# A nanobody against a Sphingomonas response regulatory domain

The nanobody covers a helix with exposed leucines, the polar loop leading into it, and a neighbouring proline- and valine-bearing loop that runs into another helix. This surface belongs to the target, a response regulatory domain-containing protein from Sphingomonas.

Target sequence: MVLIVEDQPLHAKLFRDTLNASGFRSVTSATGLEGGLMAARIRPDLILIDVILPDMDGRTLIATLSSDQGADTVPIMAISARQDREMEESCLAAGASSFTAKPVVLAALVREARRLVGVTA

Starting nanobody: EVQLVESGGGLVQPGGSLRLSCAASGYTGILEVMGWYRQAPGKGREFVAAINSLGEAVYADSVKGRFTISRDNSKNTVYLQMNSLRAEDTAVYYCAAEESETSGGAYWGQGTQVTVSS

Co-folded model of the target and the binder:
């Protein structure tokens, strides 16, 4: 189960449908608040978080979700339109397992998702 | 302010083809994802296809193999080639677009009518 936290509906549709076509089950949340509640409810195997969310900085959500996991950390992929080193480093410091810059190459998104959940090919 | 203008709709016989265009203006950033939705009378708006700025696309199952989405980044224009049209494809087709660095919803056009009738 993959949780996608992305407020832009076409982006969310693109990510969700690509992952589902590649054998994942995925759901989307449009805000950081709903994303956090959904993560607690469904206990996903992977979380994709856009840094730019309408209600909070996505790095805040990353930090919250990373600290809530204790020893059983769920991998978090940060997605950002900003691709500078400072953004990447701040996402990783907040607890993200990887950083993906927009525009997102969909084939690479699938490969990275498989890597993060420990699924080969 | 982003504006989207659709064109190319019309009346066509079953089995025929149409090509829709949607030209964007007023954008300040990259229109990262563009796409098409449709709405038949008495039904909700249905996803048709989306394409990112890299040319990667997804399609609704109902149109796979018949419709092709494409885009011209130099003109910020998205196209929908609709082949083998059926009566159930009759709808108003809406263009939608999203910028890469904004939060909030999509921008929408006002729609173009496609009617498939013998």

Every structure and binding outcome here is computed, not measured. Numbering is sequential along each chain rather than by an antibody scheme. Target residues are marked as such, and all others belong to the binder.

At the start, Val33 in CDR1 rests against target Leu10, His11 and Leu14. In CDR2, Asn52 hydrogen-bonds to the backbone of target Val104, and Glu56 to that of target Leu106 and Ala107. In CDR3, Glu98 bonds to the backbone of target Leu10 and His11. Each trial modifies the current lead, initially this design.

## Trial 1

Do leucine 54 to tryptophan, glutamate 98 to asparagine and threonine 102 to leucine weaken binding?

Result: Yes, predicted binding falls sharply. No reliable pose emerges. Glu98 had bonded to the beginning of a target helix, where exposed backbone NH groups favor a negative charge, and a shorter, neutral asparagine may be a poor replacement.

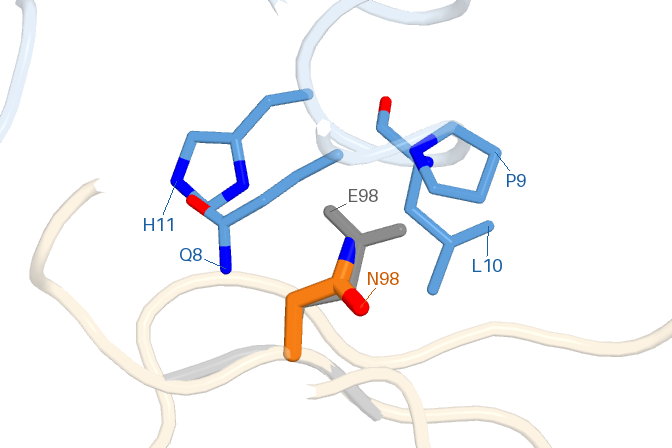
Glutamate 98 to asparagine, overlaid on the earlier pose near target Gln8 to His11, with the old side chain gray, the new orange and target residues blue. These views use one predicted model apiece and draw its polar contacts as dashes; the text follows the consensus of the predictions, so the two can differ.

## Trial 2

How do leucine 54 to tyrosine, serine 100 to leucine and glycine 105 to proline alter the interaction?

Result: The modelled interaction is enhanced, and this becomes the current lead. Leu54 met only target Val105, whereas the broader Tyr54 also covers target Pro103 and Val104. Leu100 settles against target Ala81, Lys102 and Pro103, where serine made little contact. Pro105 has no stable partner. Greater nonpolar coverage plausibly explains the gain.

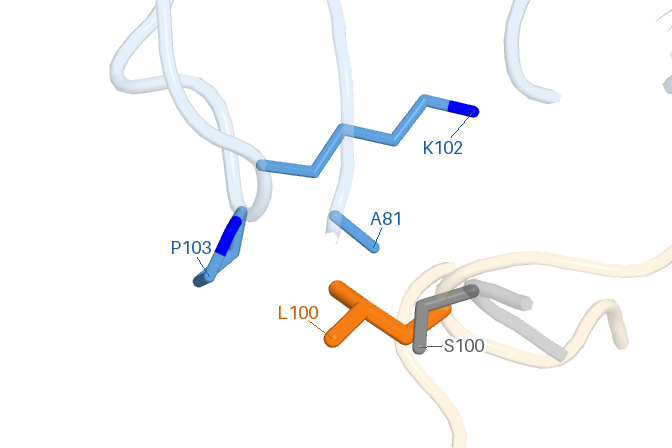
Serine 100 to leucine beside target Ala81, Lys102 and Pro103.

## Trial 3

What affinity change is expected from alanine 96 to aspartate, glutamate 98 to aspartate, leucine 100 to phenylalanine and glycine 104 to asparagine?

Result: A large predicted decrease. Asp98 keeps the hydrogen bonds and Phe100 keeps leucine's partners. However, Asp96 brings a charge against target Leu10, which loses contact with the binder's Phe47. Burying that charge may be costly.

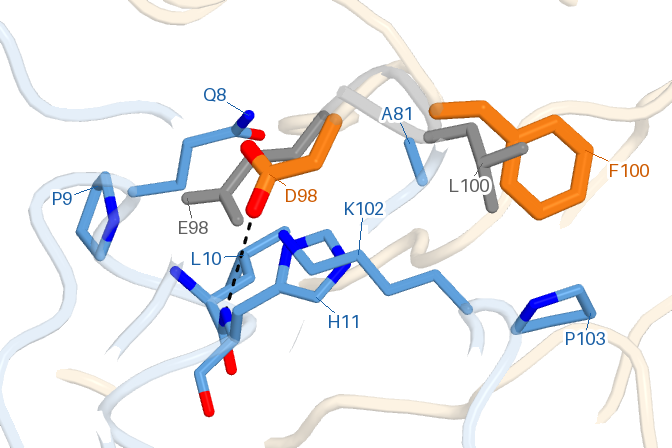
Glutamate 98 to aspartate and leucine 100 to phenylalanine, with target Leu10, His11, Ala81 and Pro103.

## Trial 4

Are glutamate 32 to aspartate, threonine 102 to arginine and serine 103 to threonine positive, negative or null for affinity?

Result: Positive, by prediction, and all three carry forward. The shorter Asp32 still lies against target His11 and Pro103 and adds a hydrogen bond to the histidine. Arg102 bonds through its backbone to target Gln8, which threonine only grazed in the previous lead. Either bond could contribute, while Thr103 makes no lasting contact.

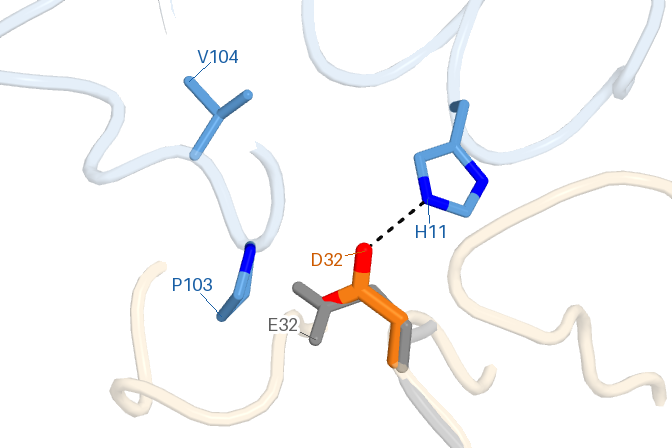
Glutamate 32 to aspartate beside target His11, Pro103 and Val104.

## Trial 5

Will the target be bound less tightly after isoleucine 30 to threonine, tyrosine 54 to leucine and alanine 57 to threonine?

Result: Yes, less tightly in the model. Leu54 fails to reach target Val104, and Asn52 loses its bond to that residue's backbone. Neither threonine engages the target, so a looser hold on this loop is one possible cause.

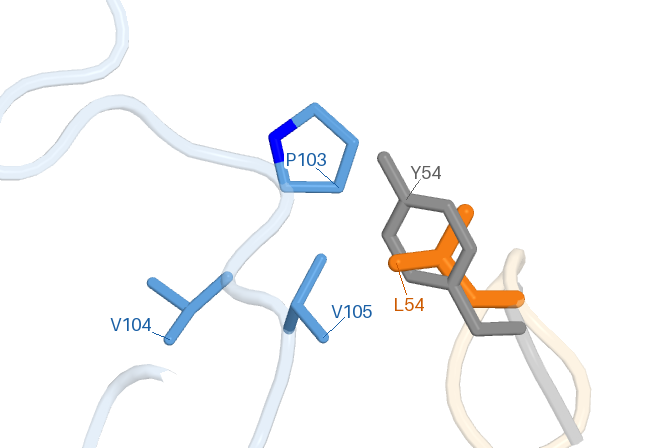
Tyrosine 54 to leucine against target Pro103, Val104 and Val105.

## Trial 6

Do tyrosine 54 to leucine, glutamate 56 to glycine and alanine 57 to threonine weaken binding?

Result: No, predicted binding looks about the same, and the current lead stays. Leu54 again misses target Val104, and Gly56 gives up the bonds to target Leu106 and Ala107. The contacts do not explain this tolerance, which cautions against blaming Leu54 alone for trial 5.

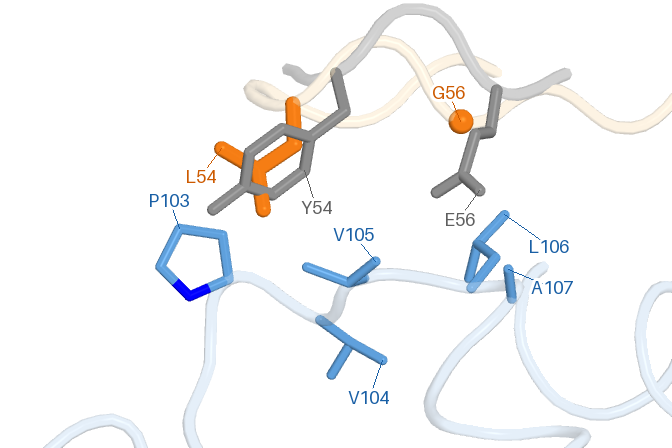
Tyrosine 54 to leucine and glutamate 56 to glycine along target Pro103 to Ala107.

## Trial 7

How do aspartate 32 to tyrosine, glycine 35 to isoleucine, glutamate 99 to serine and glutamate 101 to valine alter the interaction?

Result: The predicted interaction is greatly diminished. The binder cannot be placed with confidence. Asp32 had bonded to target His11 and Gly35 lay just beside target Leu10, so bulky replacements might crowd the helix.

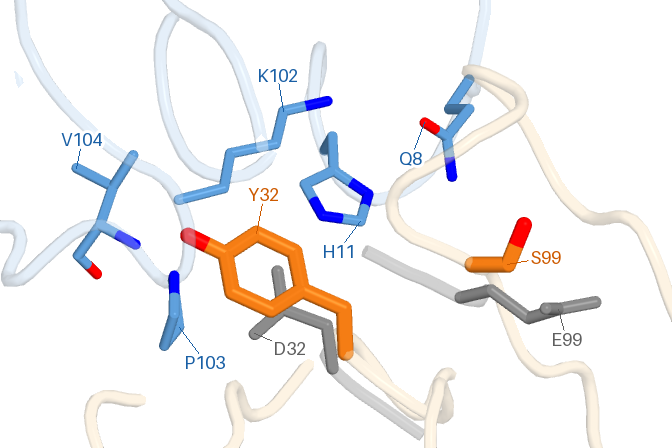
Aspartate 32 to tyrosine and glutamate 99 to serine, overlaid on the earlier pose near target Gln8, His11 and Pro103.

## Trial 8

What affinity change is expected from valine 33 to glutamine, tyrosine 59 to phenylalanine and glutamate 101 to glutamine?

Result: A large computed decrease. Gln33 touches target Leu10, His11 and Leu14 as valine did, but its polar amide probably suits the leucines poorly. Gln101 also draws back from target Ala81, and Arg102 loses its backbone bond to target Gln8.

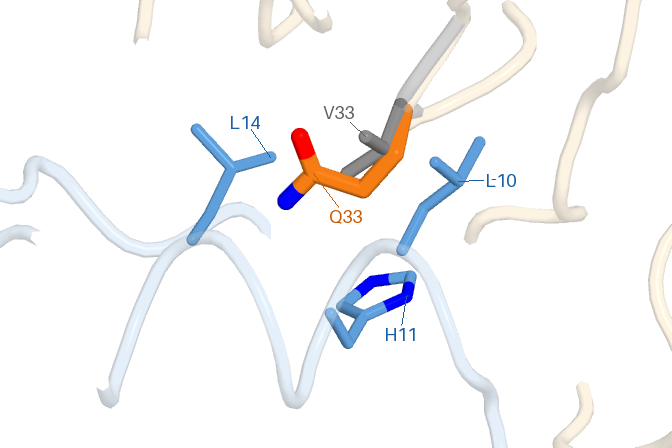
Valine 33 to glutamine among target Leu10, His11 and Leu14.

## Trial 9

Are valine 33 to leucine, serine 53 to tyrosine, tyrosine 54 to phenylalanine and arginine 102 to lysine positive, negative or null for affinity?

Result: Strongly negative, by prediction. All four positions keep their partners, so the contacts explain little. Ala50 does lose target Leu14, hinting that the larger Leu33 may disturb the fit against the helix.

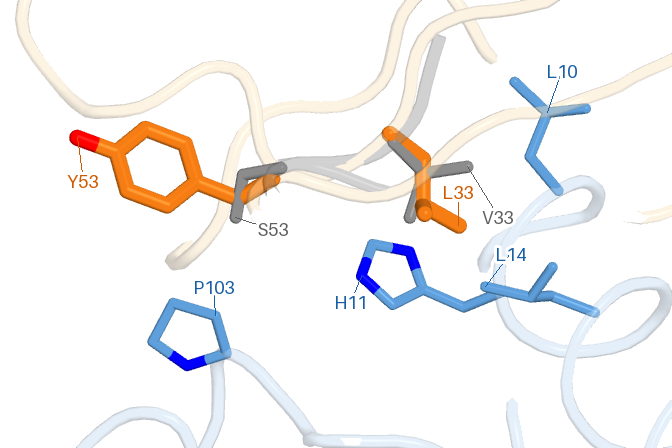
Valine 33 to leucine and serine 53 to tyrosine, with target Leu10, His11, Leu14 and Pro103.

## Trial 10

Will the target be bound less tightly after aspartate 32 to tyrosine, asparagine 52 to glutamate and serine 53 to glutamine?

Result: Yes, far less tightly in the model. Tyr32 trades the bond to target His11 for one to the backbone of target Val104. Glu52 loses asparagine's backbone partner and puts a charge against target Leu14, while Tyr54 slips off target Val104 and Val105. These losses seem to outweigh the new contacts.

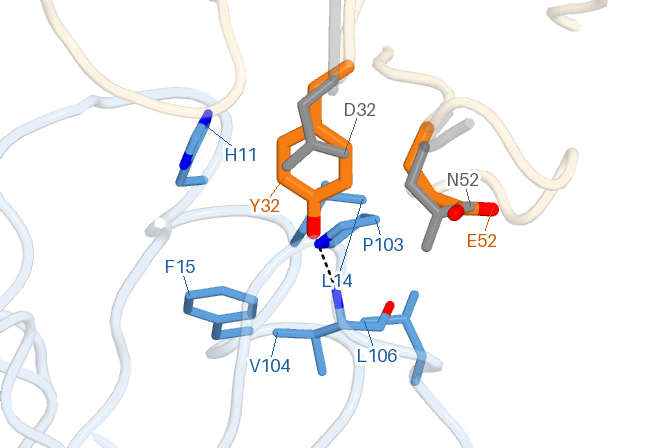
Aspartate 32 to tyrosine and asparagine 52 to glutamate near target His11, Leu14 and Val104.

## Trial 11

Do valine 33 to threonine, glutamate 99 to histidine and glutamate 101 to valine weaken binding?

Result: Yes, they are predicted to. His99 and Val101 preserve the earlier contacts. Thr33 resembles valine in shape and gains a hydrogen bond to target His11, but that may not repay the cost of burying a hydroxyl beside two leucines.

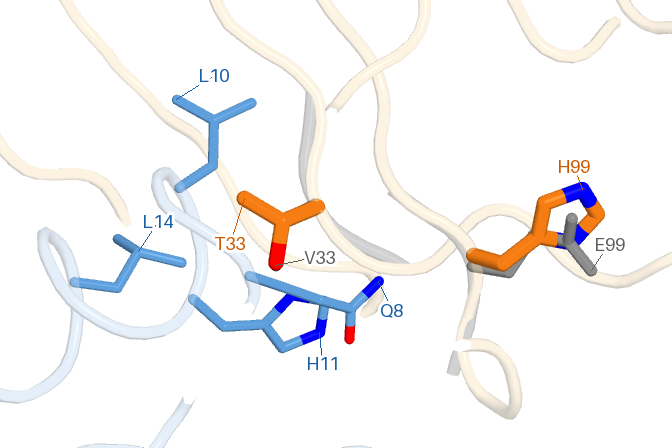
Valine 33 to threonine and glutamate 99 to histidine, with target Gln8, Leu10, His11 and Leu14.

## Trial 12

How do aspartate 32 to methionine, asparagine 52 to methionine, alanine 97 to valine and glutamate 98 to methionine alter the interaction?

Result: The modelled interaction is severely diminished, with no dependable pose. Methionine cannot reproduce the hydrogen bonds to target Leu10, His11 and Val104, so three polar anchors probably disappear together.

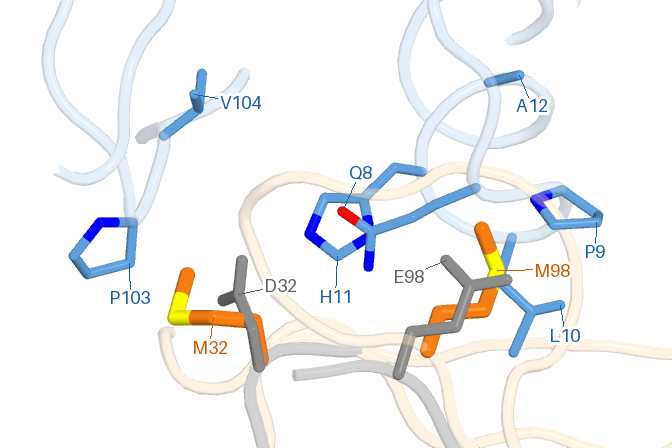
Glutamate 98 and aspartate 32, each to methionine, overlaid on the earlier pose near target Leu10, His11 and Pro103.

## Trial 13

What affinity change is expected from serine 53 to valine, alanine 57 to threonine, glycine 104 to lysine and alanine 106 to serine?

Result: A predicted increase, making this the current lead. Val53 lays a nonpolar surface on target Pro103, which serine only brushed. Tyr54 gains a bond to that proline's backbone, Leu100 meets target Ala81, and Arg102 now bonds to target Gln8 through its side chain. The other three substitutions make little or no contact, though indirect effects are possible.

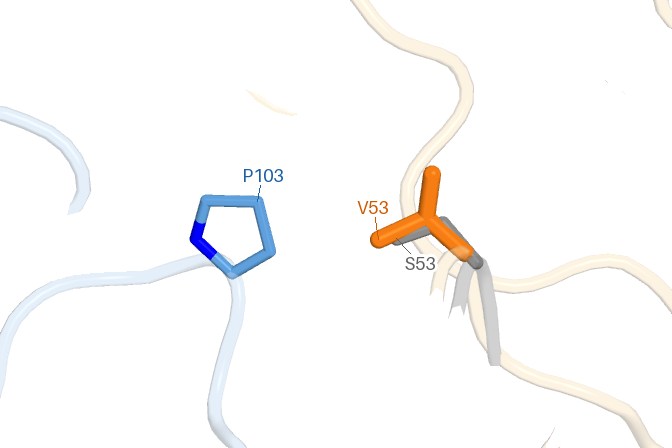
Serine 53 to valine beside target Pro103.

## Trial 14

Are glycine 35 to threonine, alanine 50 to leucine and tyrosine 54 to tryptophan positive, negative or null for affinity?

Result: Strongly negative, as computed. No convincing complex forms. Gly35 and Ala50 had faced target Leu10 and Leu14 respectively, perhaps with little room to grow, and tryptophan may not reproduce tyrosine's fit on the target loop.

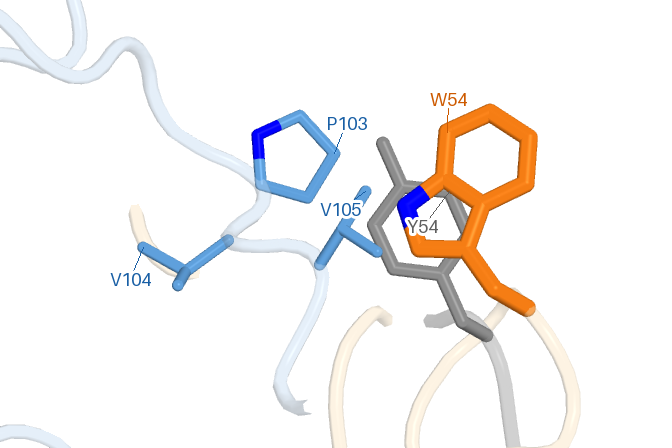
Tyrosine 54 to tryptophan with target Pro103, Val104 and Val105.

## Trial 15

Will the target be bound less tightly after leucine 100 to serine, arginine 102 to glutamate and proline 105 to glycine?

Result: No, about equally tightly in the model, so the current lead stays. Ser100 loses target Ala81, Gly105 loses a backbone bond to target Gln8, and Glu102 forfeits arginine's salt bridges to target Asp7 and Asp50. In possible compensation, Lys104 pairs with target Glu6 and Asp7, and arginine's charge no longer sits near target Lys102.

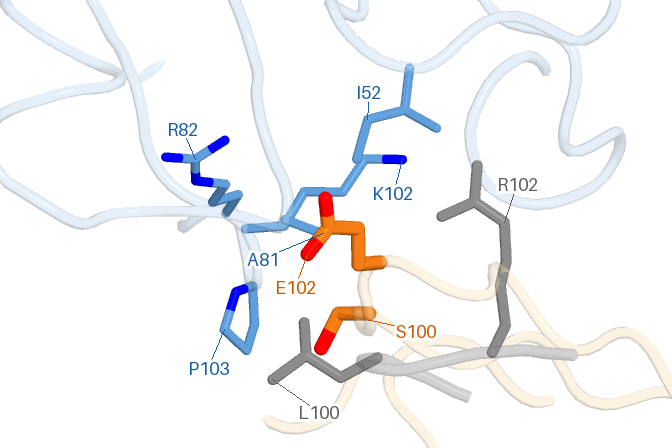
Arginine 102 to glutamate and leucine 100 to serine near target Ile52, Arg82 and Lys102, with the old binder overlaid on the new pose.

## Trial 16

Do methionine 34 to isoleucine, tyrosine 54 to phenylalanine and glutamate 56 to valine weaken binding?

Result: Yes, predicted binding drops steeply, and the pose is uncertain. Phe54 and Val56 lack the polar groups for bonding to the backbone of target Pro103, Leu106 and Ala107. Since Gly56 was tolerated, losing glutamate alone is an unlikely explanation.

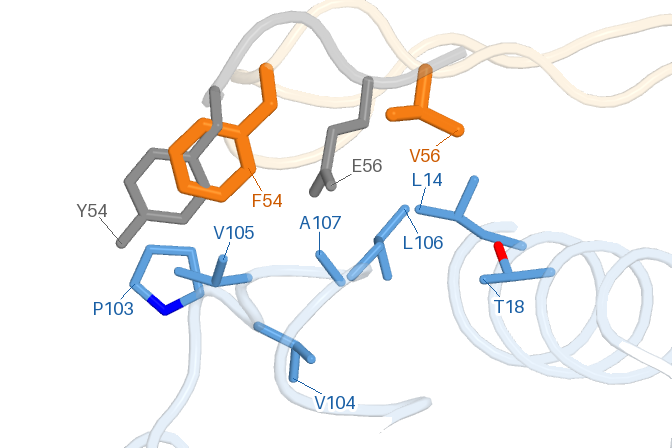
Glutamate 56 to valine and tyrosine 54 to phenylalanine along target Pro103 to Ala107.

## Trial 17

How do valine 33 to tryptophan, glycine 35 to serine and arginine 102 to asparagine alter the interaction?

Result: The computed interaction is greatly diminished, leaving no trustworthy placement. Tryptophan is probably too large for valine's seat on the target helix, and neutral Asn102 cannot form salt bridges with target Asp7 and Asp50.

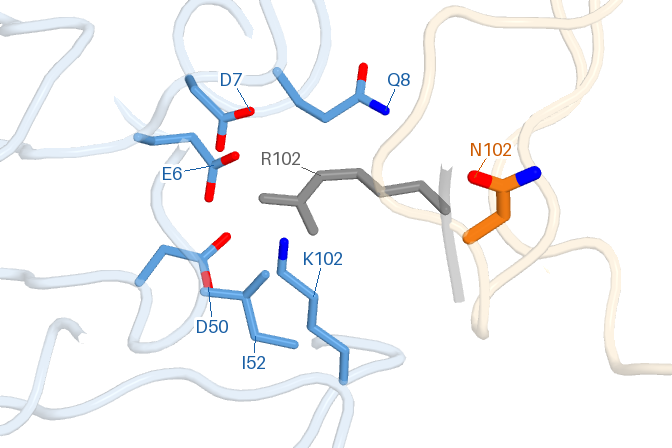
Arginine 102 to asparagine near target Asp7, Gln8, Asp50 and Ile52.

## Trial 18

What affinity change is expected from tyrosine 54 to valine, glutamate 56 to tyrosine and leucine 100 to tyrosine?

Result: A large predicted decrease. Val54 scarcely reaches the loop that tyrosine covered, Tyr56 loses the bond to target Leu106, and Tyr100 leaves target Ala81. Bonds from Arg102 and Pro105 to target Gln8 also vanish, suggesting a broadly loosened interface.

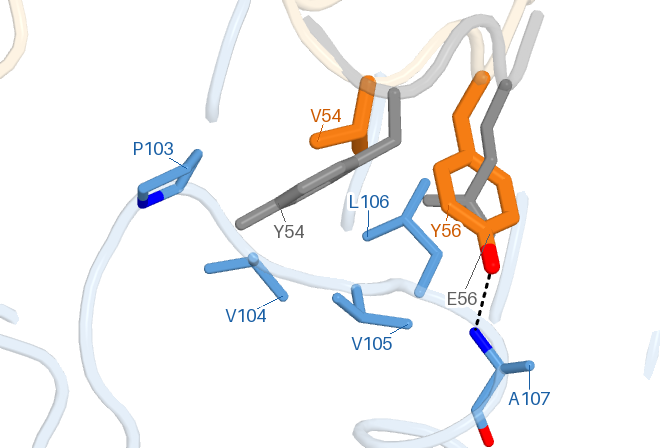
Glutamate 56 to tyrosine and tyrosine 54 to valine along target Pro103 to Ala107.

## What does this target want from a binder?

The best design comes from trial 13 and includes the substitutions of trials 2 and 4. It is predicted to bind far better than the start, with a confidently modelled interface.

Final nanobody: EVQLVESGGGLVQPGGSLRLSCAASGYTGILDVMGWYRQAPGKGREFVAAINVYGETVYADSVKGRFTISRDNSKNTVYLQMNSLRAEDTAVYYCAAEELERTKPSYWGQGTQVTVSS

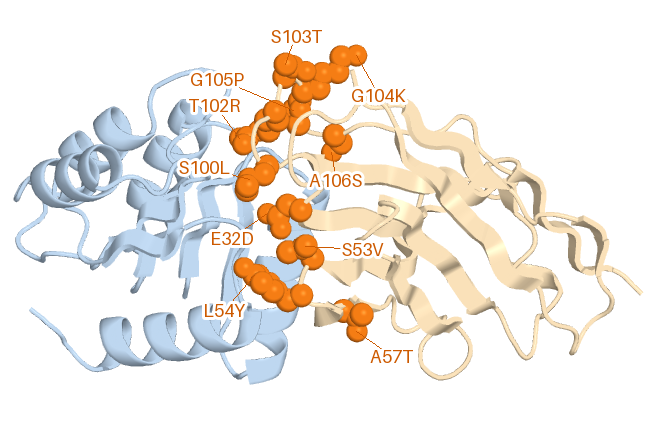
The final complex, with the target pale blue, the binder pale orange and side chains that differ from the start as orange spheres.

Substitutions always came in groups, so individual preferences are inferences. Against target Leu10 and Leu14, the predictions favor compact, nonpolar Val33 and Ala50, supported by Tyr37, Phe47 and Val58. Around them they favor hydrogen-bonding side chains: Asp32 and Glu98 at target His11, and Asn52 at the backbone of target Val104.

Around target Pro103, they favor nonpolar cover from Val53 and Leu100, plus the ring and hydroxyl of Tyr54. A positive CDR3 side chain, Arg102 or Lys104, appears to suit the acidic patch around target Asp7. Positions 56, 100 and 102 can vary in some combinations.

The predictions disfavor designs that add bulk at positions 32, 33, 35 or 50, put polar or charged groups against the target's leucines at 33 or 96, or strip away the polar anchors at 32, 52 and 98.